The target here is an ABC transporter ATP-binding protein from bacteria, and the binder is a nanobody, with both chains numbered straight through from their first residue.

Target sequence: MRQRAALIRTLVLKPELLLLDEPFSALDYQTRLNTANDIGNIIKKEHKTAILVTHDISEAVSLGSQVVVLTRRPATVKRVIPVQFPSGLTPLERRNTPEFKTYFNLIWKELTEHA

Starting binder, which is the first template: DVQLVESGGGLVQAGGSLRVSCAASGRTSRTQAMGWFRQAPGKEREFVAAIFLDVDFTYYADSVKGRFTISRDSAKNTVYLQMNSLKPEDTAVYYCAAVGYGRLPLYGAAEDFAYWGQGTQVTVSS

Predicted complex (target, then binder):
């Protein structure tokens, strides 16, 4: 509820760029999925550019058009991974595609490559 | 909070197999990943394996790859560790662990796991 209200308030101001810093971290899993789906659809419908900062690989793949993997501190760009799904999929629908697990695995490898 | 209860530990001969189970209860809907750690006497707790519950993605410590398999039964909120080709070096207390809300368990760091079971003893005799 709070996260949706905060986004709606921000969009009413019609910013050129949205920064969402760990926006779902306080939500339980089921609420997180539904809220992320709603917010992702709103941002797409409003044709906004957004930067999502998240530790959750599944959120990044479900919501993003590009995933930027950062190095440890100081953080620098390690890799930019374009994310493409069949057109028209909601963030929640993306999770049920074979592409989803493929992207998850790729990002996981980039995050853990030096382990 | 999430409560974790391990079972299935015991004594097994080298080369044998054993399956341990971890039943999760409580606020399990807030857990992104579950895994197994082990601790031999006088050693630090060591990562064994983990599974990301939303995608069934698994990863393993190098020392157990090819011998151990982590899996889950979502209907029972239970995670399993199938241990094959057991070696005396696998002797340890095995702990089930769950990732806390908002943490990504990179490199199997114990600090990323917020919930822990009581442990189950696995002893591999030579």
């Amino acid at each position: 509820m709070r996260q949706r209200a905060a986004l709606i308030r921000t969009l009413v101001l019609k910013p050129e760029l949205l920064l969402l810093d760990e926006p779902f971290s306080a939500l339980d899993y089921q609420t997180r999925l539904n809220t992320a789906n709603d917010i992702g659809n709103i941002i797409k419908k409003e044709h906004k550019t957004a930067i999502l900062v998240t530790h959750d690989i599944s959120e990044a793949v479900s919501l993003g058009s590009q995933v930027v993997v950062l190095t440890r501190r100081p953080a620098t760009v390690k890799r930019v991974i374009p994310v493409q799904f069949p057109s028209g999929l909601t963030p929640l629908e993306r999770r049920n595609t074979p592409e989803f697990k493929t992207y998850f695995n790729l990002i996981w490898k980039e995050l853990t490559e030096h382990a | 909070d999430v409560q974790l209860v391990e079972s299935g530990g015991g004594l097994v001969q080298a080369g044998g197999s054993l399956r341990v189970s971890c039943a999760a209860s409580g606020r399990t809907s807030r857990t992104q990943a579950m895994g197994w750690f082990r601790q031999a006497p006088g050693k630090e707790r060591e990562f064994v394996a983990a599974i990301f519950l939303d995608v069934d993605f698994t990863y393993y410590a190098d020392s157990v790859k090819g011998r151990f398999t982590i899996s889950r039964d979502s209907a029972k909120n239970t995670v399993y560790l199938q241990m094959n080709s057991l070696k005396p070096e696998d002797t340890a207390v095995y702990y089930c662990a769950a990732v806390g809300y908002g943490r990504l368990p990179l490199y199997g760091a114990a600090e990323d796991f917020a919930y822990w079971g009581q442990g189950t003893q696995v002893t591999v005799s030579s």

Every structure and every binding outcome below was computed, not measured, so all of it would need testing at the bench.

Trial 1 combined two substitutions in the binder: D to T at position 54, in CDR2, and Y to W at position 107, in CDR3. In the template, D54 packed against the target's Y29, hydrogen-bonded to its S58 and formed a salt bridge with its R95, though it also sat near the like-charged D56 of the target. Y107 packed on the target's T112. The double variant was less likely to bind, by the model, and the template stayed as it was. Neither new side chain was placed reliably, so there were no new contacts to read. T carries no charge and could not have kept the salt bridge, which may be part of the reason, but this trial could not separate the two changes.

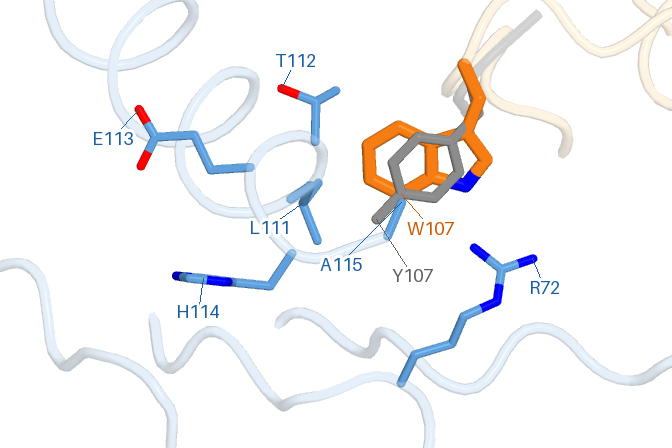
Close-up of Y to W at position 107, with the old side chain gray, the new one orange and the target's residues, including L111, T112 and H114, blue. Throughout, dashed lines are the polar contacts of just the one model drawn; the discussion ignores those that don't recur across predictions.

Trial 2 made a single substitution in CDR2, D to Q at position 56 of the binder. That D had only a marginal contact with the target's K101. The calculation disfavored the change, and the template was kept. Q56 had no dependable placement against the target. Q is polar but uncharged, so a plausible reason is the loss of a negative charge near a positively charged K.

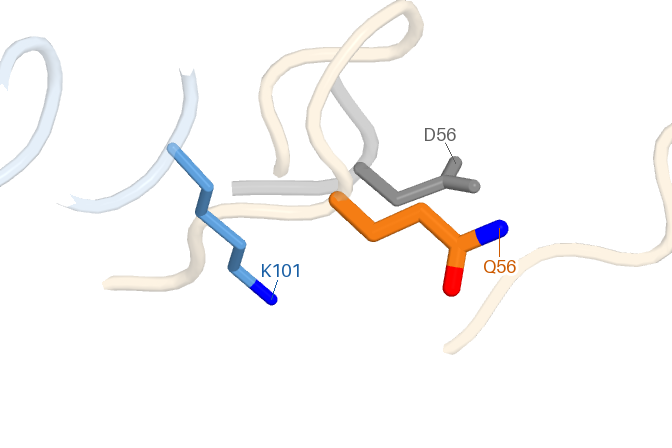
Close-up of D to Q at binder position 56, with the target's K101.

Trial 3 put W in place of Y at position 59, also in CDR2. The Y packed on the target's W108. Predicted affinity was higher with W, and this variant became the new template. W59 rested on the same W108, so the list of contacts did not change. The likely gain is a larger aromatic surface against an aromatic partner.

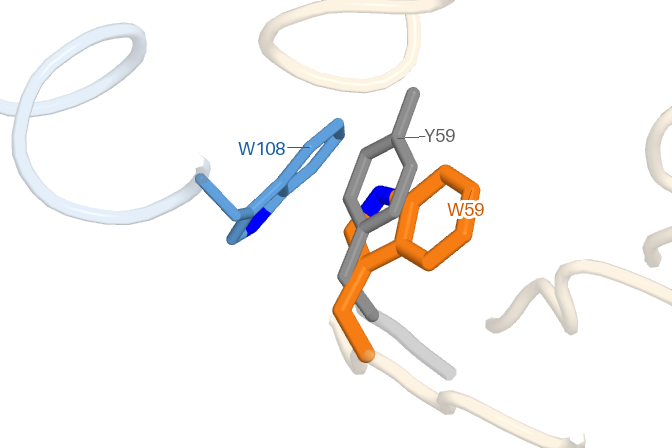
Close-up of Y to W at binder position 59, with the target's W108.

Trial 4 returned to position 107 in CDR3, this time with Y to L alone. In the new template, Y107 packed on the target's T112 and H114 and hydrogen-bonded to H114. The modelled interface deteriorated, and the template did not change. L107 could not be positioned with confidence. L is hydrophobic, but it has neither an aromatic ring nor a hydroxyl, so it could not replace the hydrogen bond; that probably counted against it.

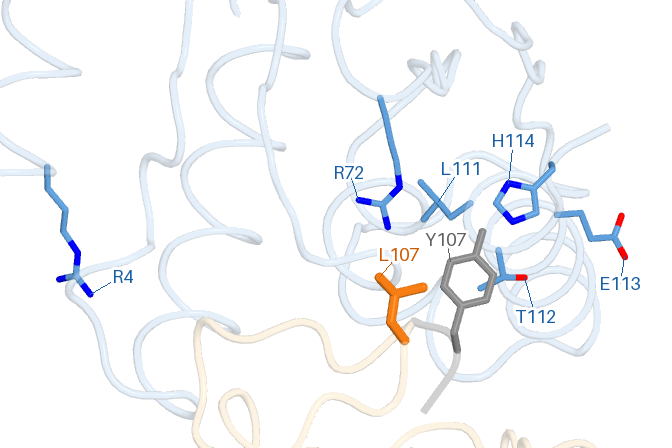
Close-up of Y to L at binder position 107, with the target's L111, T112 and H114 among the residues drawn.

Trial 5 tested L to N at position 104, in CDR3. The L packed on the target's I57, one hydrophobic side chain against another. This substitution was predicted to diminish binding by a wide margin, so the template carried on without it. The model gave no trustworthy position for N104. The simplest inference is that a polar amide is a poor match for I57.

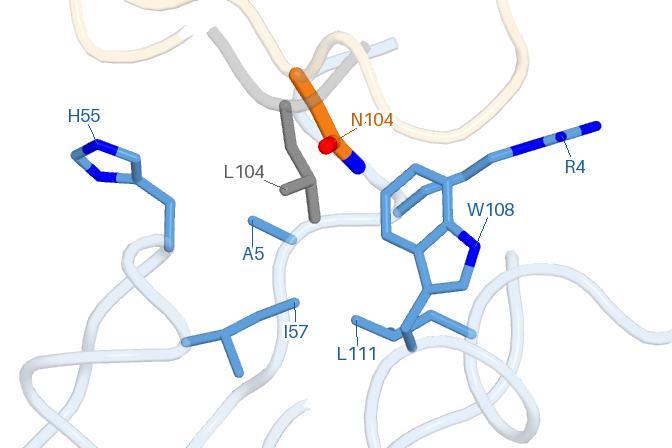
Close-up of L to N at binder position 104, the variant laid onto the earlier design's pose, with the target's H55 and I57 among the residues drawn.

Trial 6 paired F to L at position 52, in CDR2, with Y to D at position 107, in CDR3. F52 packed on the target's F104 and W108, while Y107 held its contacts with T112 and H114. By the model, the pair was much less likely to bind, and the template remained in place. Neither replacement settled into a reliable position. Both changes removed an aromatic ring, and D also brought in a charge, but the result belongs to the pair and not to either one.

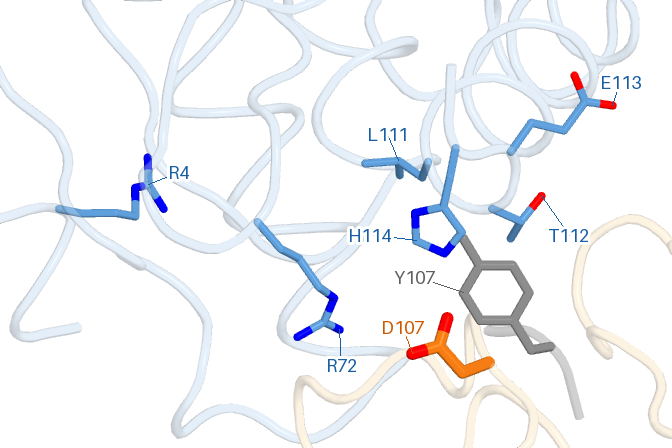
Close-up of Y to D at binder position 107, with the target's T112 and H114 among the residues drawn.

Trial 7 changed two CDR3 residues, Y to E at position 101 and L to W at position 104. Y101 packed on the target's S25, R32 and H55 and hydrogen-bonded to its E59; L104 packed on I57. The calculation strongly disfavored the combination, and the template was retained. No contacts could be assigned with confidence to E101 or W104. An acidic side chain near the target's E59 would be expected to meet repulsion, and W is much bulkier than L, but the trial does not show which change did more harm.

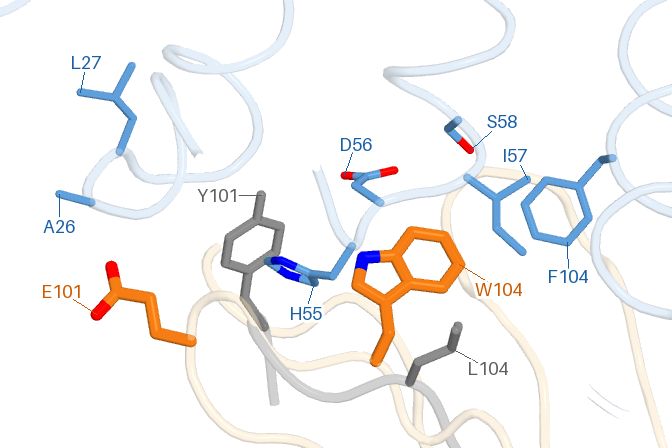
Close-up of Y to E at position 101 and L to W at position 104 of the binder, with the target's H55, I57 and S58 among the residues drawn.

Trial 8 swapped F for Q at position 52, with nothing else altered. The F lay against the target's F104 and W108. Predicted affinity was far lower, and the template stood. Q52 had no settled place in the model. A polar, non-aromatic side chain is probably a poor substitute for F beside two aromatic residues.

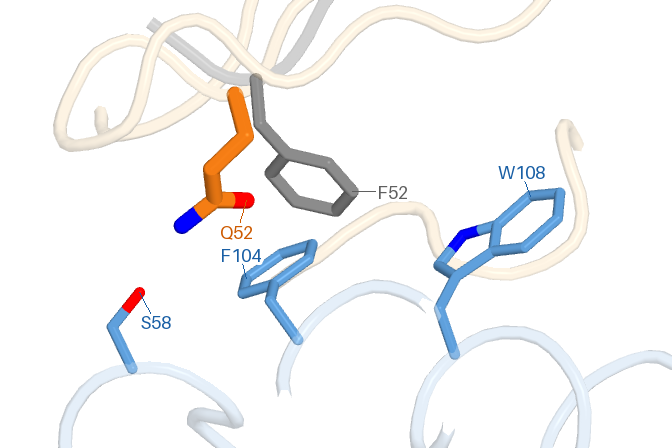
Close-up of F to Q at binder position 52, with the target's S58, F104 and W108.

Trial 9 kept to position 52 and made F to L on its own. The contacts at stake were again those with the target's F104 and W108. The modelled interface deteriorated sharply, and the template was unchanged. L52 was not placed reliably either. Since L is hydrophobic, greasiness alone was evidently not enough in the model; the aromatic ring itself appears to matter. This single change could account for much of the loss in trial 6, which leaves the effect of D at position 107 unresolved.

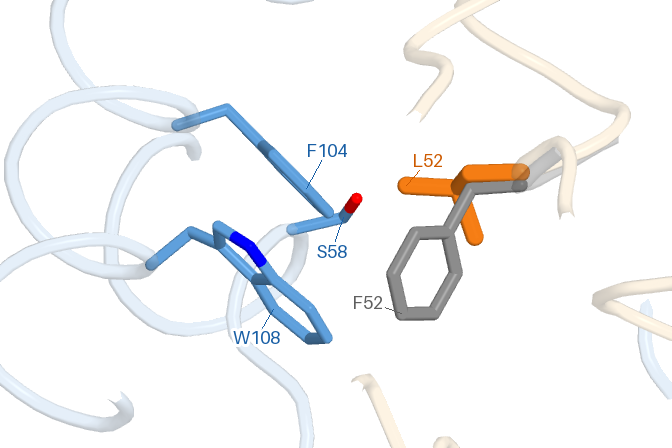
Close-up of F to L at binder position 52, the variant laid onto the earlier design's pose, with the target's S58, F104 and W108.

Trial 10 isolated D to T at position 54. As before, D54 packed on the target's Y29, hydrogen-bonded to S58 and paired with R95, despite the target's own D56 being close by. On its own, T was predicted to diminish binding greatly, and the template was not replaced. T54 had no well-defined contacts. The loss of the charge that paired with R95 is the likeliest reason, and it seems to have outweighed any relief from the like charge nearby.

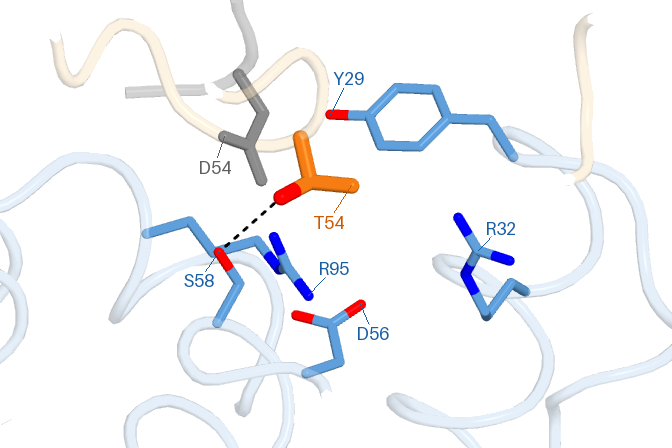
Close-up of D to T at binder position 54, with the target's Y29, D56, S58 and R95 among the residues drawn.

Trial 11 replaced L with M at position 106, in CDR3. The L packed on the target's W108, L111 and T112. The variant was less likely to bind, by the model, so the template was kept. M106 could not be placed with any certainty. M is hydrophobic too, so polarity does not explain the result. Its longer, more flexible chain may fit less well, but the contacts do not settle the matter.

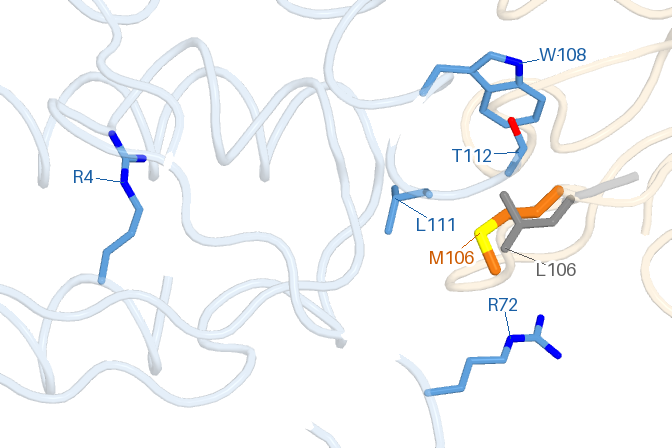
Close-up of L to M at binder position 106, with the target's W108, L111 and T112 among the residues drawn.

Trial 12 joined F to P at position 57, in CDR2, with Y to L at position 101, in CDR3. F57 packed on the target's F104, N105 and W108. Y101 touched S25, R32 and H55 and hydrogen-bonded to E59. Together the changes were heavily disfavored by the calculation, and the template went on unaltered. Neither P57 nor L101 had a reliable position. Both substitutions removed aromatic rings, and L cannot make a side-chain hydrogen bond to E59. The share of each in the loss is unknown.

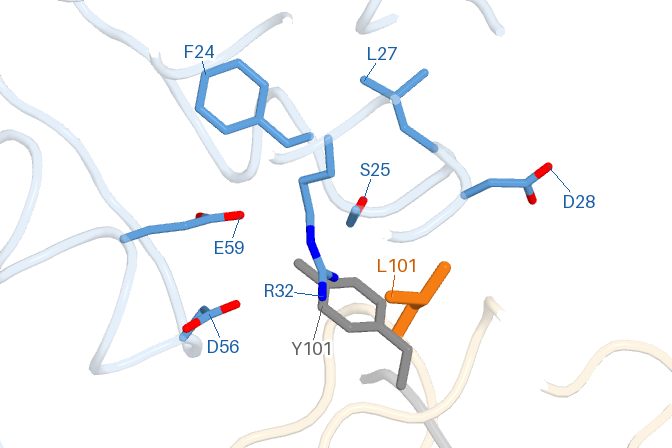
Close-up of Y to L at binder position 101, with the target's S25, R32 and E59 among the residues drawn.

Trial 13 changed D to Y at position 112, in CDR3, where the D made no lasting contact with the target. The prediction barely moved, and the template was left as it was. Y112 found no steady contact either, which fits the flat result. Elsewhere, the binder's Y101 no longer packed on the target's H55, with no clear effect on the outcome.

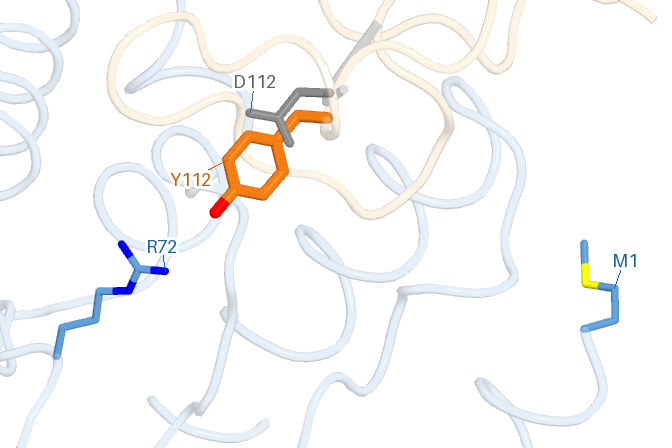
Close-up of D to Y at binder position 112, with the target's M1 and R72.

Trial 14 altered two neighbors in CDR1, S to G at position 29 and R to F at position 30. In the template, S29 only grazed the target's Y29, and R30 had no steady contact. The pair was predicted to boost binding by a large margin, and it was carried forward as the new template. G29 now formed a backbone-to-backbone hydrogen bond with the target's Y29, and F30 packed on L27 and D28. A likely contributor is the hydrophobic surface F offers to L27, but the two changes were not tested apart.

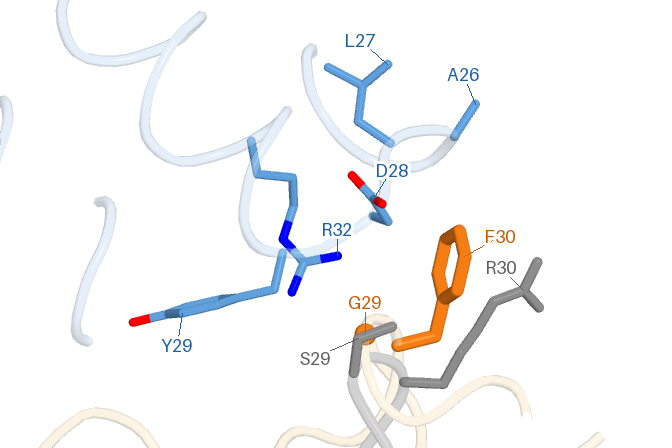
Close-up of S to G at position 29 and R to F at position 30 of the binder, with the target's L27, D28 and Y29 among the residues drawn.

Trial 15 combined D to T at position 56 with Y to F at position 107. D56 made a backbone hydrogen bond to the target's K101. The side chain of Y107 hydrogen-bonded to the backbone of L111 and packed on T112 and H114. Predicted affinity was far lower, and the template held. T56 kept the backbone bond to K101, while F107 kept only its packing on T112. F lacks the hydroxyl needed for the lost hydrogen bond, and T lacks the negative charge of D; either or both could have contributed.

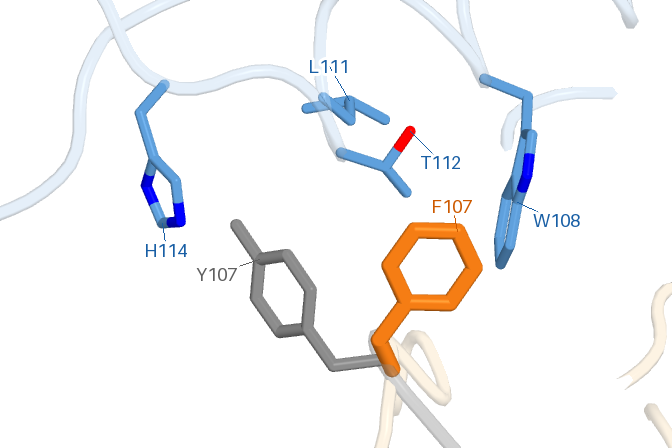
Close-up of Y to F at binder position 107, with the target's W108, L111, T112 and H114.

Trial 16 made F to N at position 30, in CDR1, together with L to A at position 104, in CDR3. F30 packed on the target's L27 and D28, and L104 on its I57. The modelled interface became much worse, and the template was kept. N30 touched only D28, A104 met H55 instead of I57, and the whole pose shifted. The binder's D54 lost its packing on Y29 and moved away from the target's D56, and Y101 lost F24. Less hydrophobic surface at both positions is a reasonable explanation, though not one that can be divided between them.

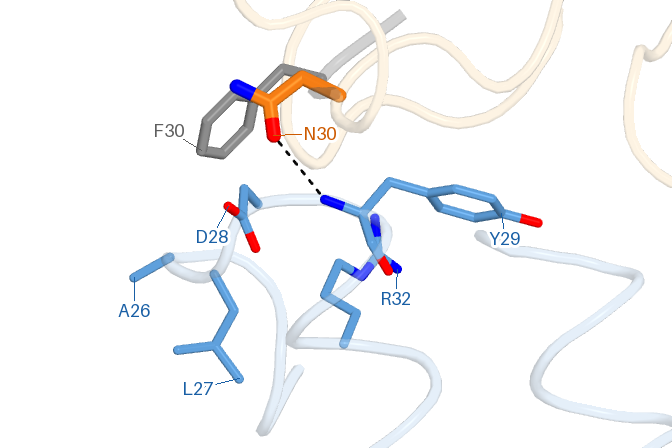
Close-up of F to N at binder position 30, with the target's L27, D28 and Y29 among the residues drawn.

Trial 17 substituted P for G at position 100, in CDR3. The G had no steady contact with the target. The calculation favored P, and the variant became the template. P100 did not touch the target either. Elsewhere, G29 gained a backbone hydrogen bond to the target's R32 and F30 gained packing on A26, while Y101 lost F24. P is more rigid than G and may steady the loop, but the contacts do not show how that would improve the prediction.

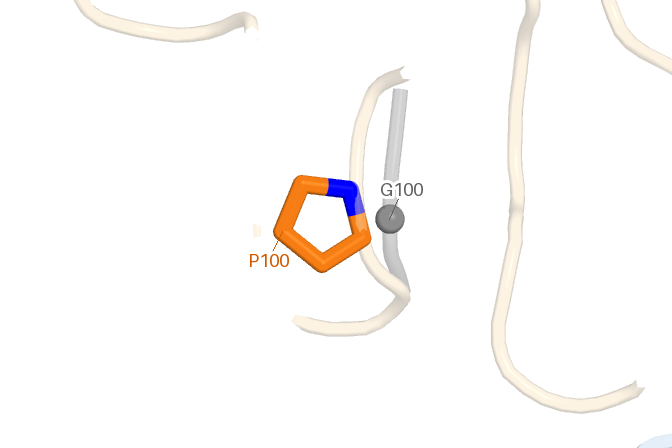
Close-up of G to P at binder position 100, where no target residue is close enough to be drawn.

That last template is the overall best, and the model rates it far more likely to bind than the starting binder. It carries G29, F30, W59 and P100.

Final binder: DVQLVESGGGLVQAGGSLRVSCAASGRTGFTQAMGWFRQAPGKEREFVAAIFLDVDFTWYADSVKGRFTISRDSAKNTVYLQMNSLKPEDTAVYYCAAVPYGRLPLYGAAEDFAYWGQGTQVTVSS

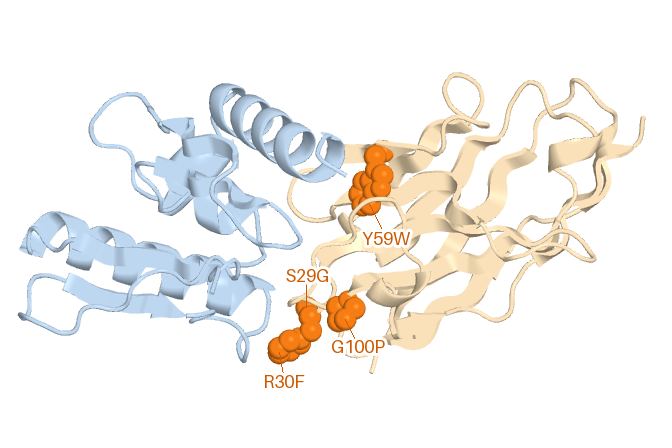
The whole final complex, with the target pale blue, the binder pale orange and the side chains that differ from the start shown as orange spheres.

What the predictions favor against this target is an aromatic and hydrophobic face with a few well-placed polar groups. The clearest lesson is at position 52, where F meets the target's F104 and W108: Q and L each failed badly alone, so keep the ring. W at 59 was favored over Y beside the same W108. F57 touches this patch too, but it was changed only to P, alongside another substitution, so its own weight is unknown.

Position 54 wants the negative charge of D, facing the target's R95. D is also the better choice at 56, near K101, although the evidence there is one modest loss with Q and one combined trial with T.

In CDR3, L104 suits the target's I57. N was strongly disfavored alone, and W and A appeared only in losing pairs. Keep L at 106, against W108, L111 and T112, since even M was predicted to be worse. Y is the safest choice at 107: L lost alone, and W, D and F lost in company. Y101 also looks worth keeping, though E and L there were never tested alone.

In CDR1, G29 with F30 is favored as a pair, next to the target's L27, D28 and Y29. P at 100 helped without touching the target, while Y at 112 changed little. Above all, avoid giving up aromatic rings near F104 and W108, or the charge that faces R95.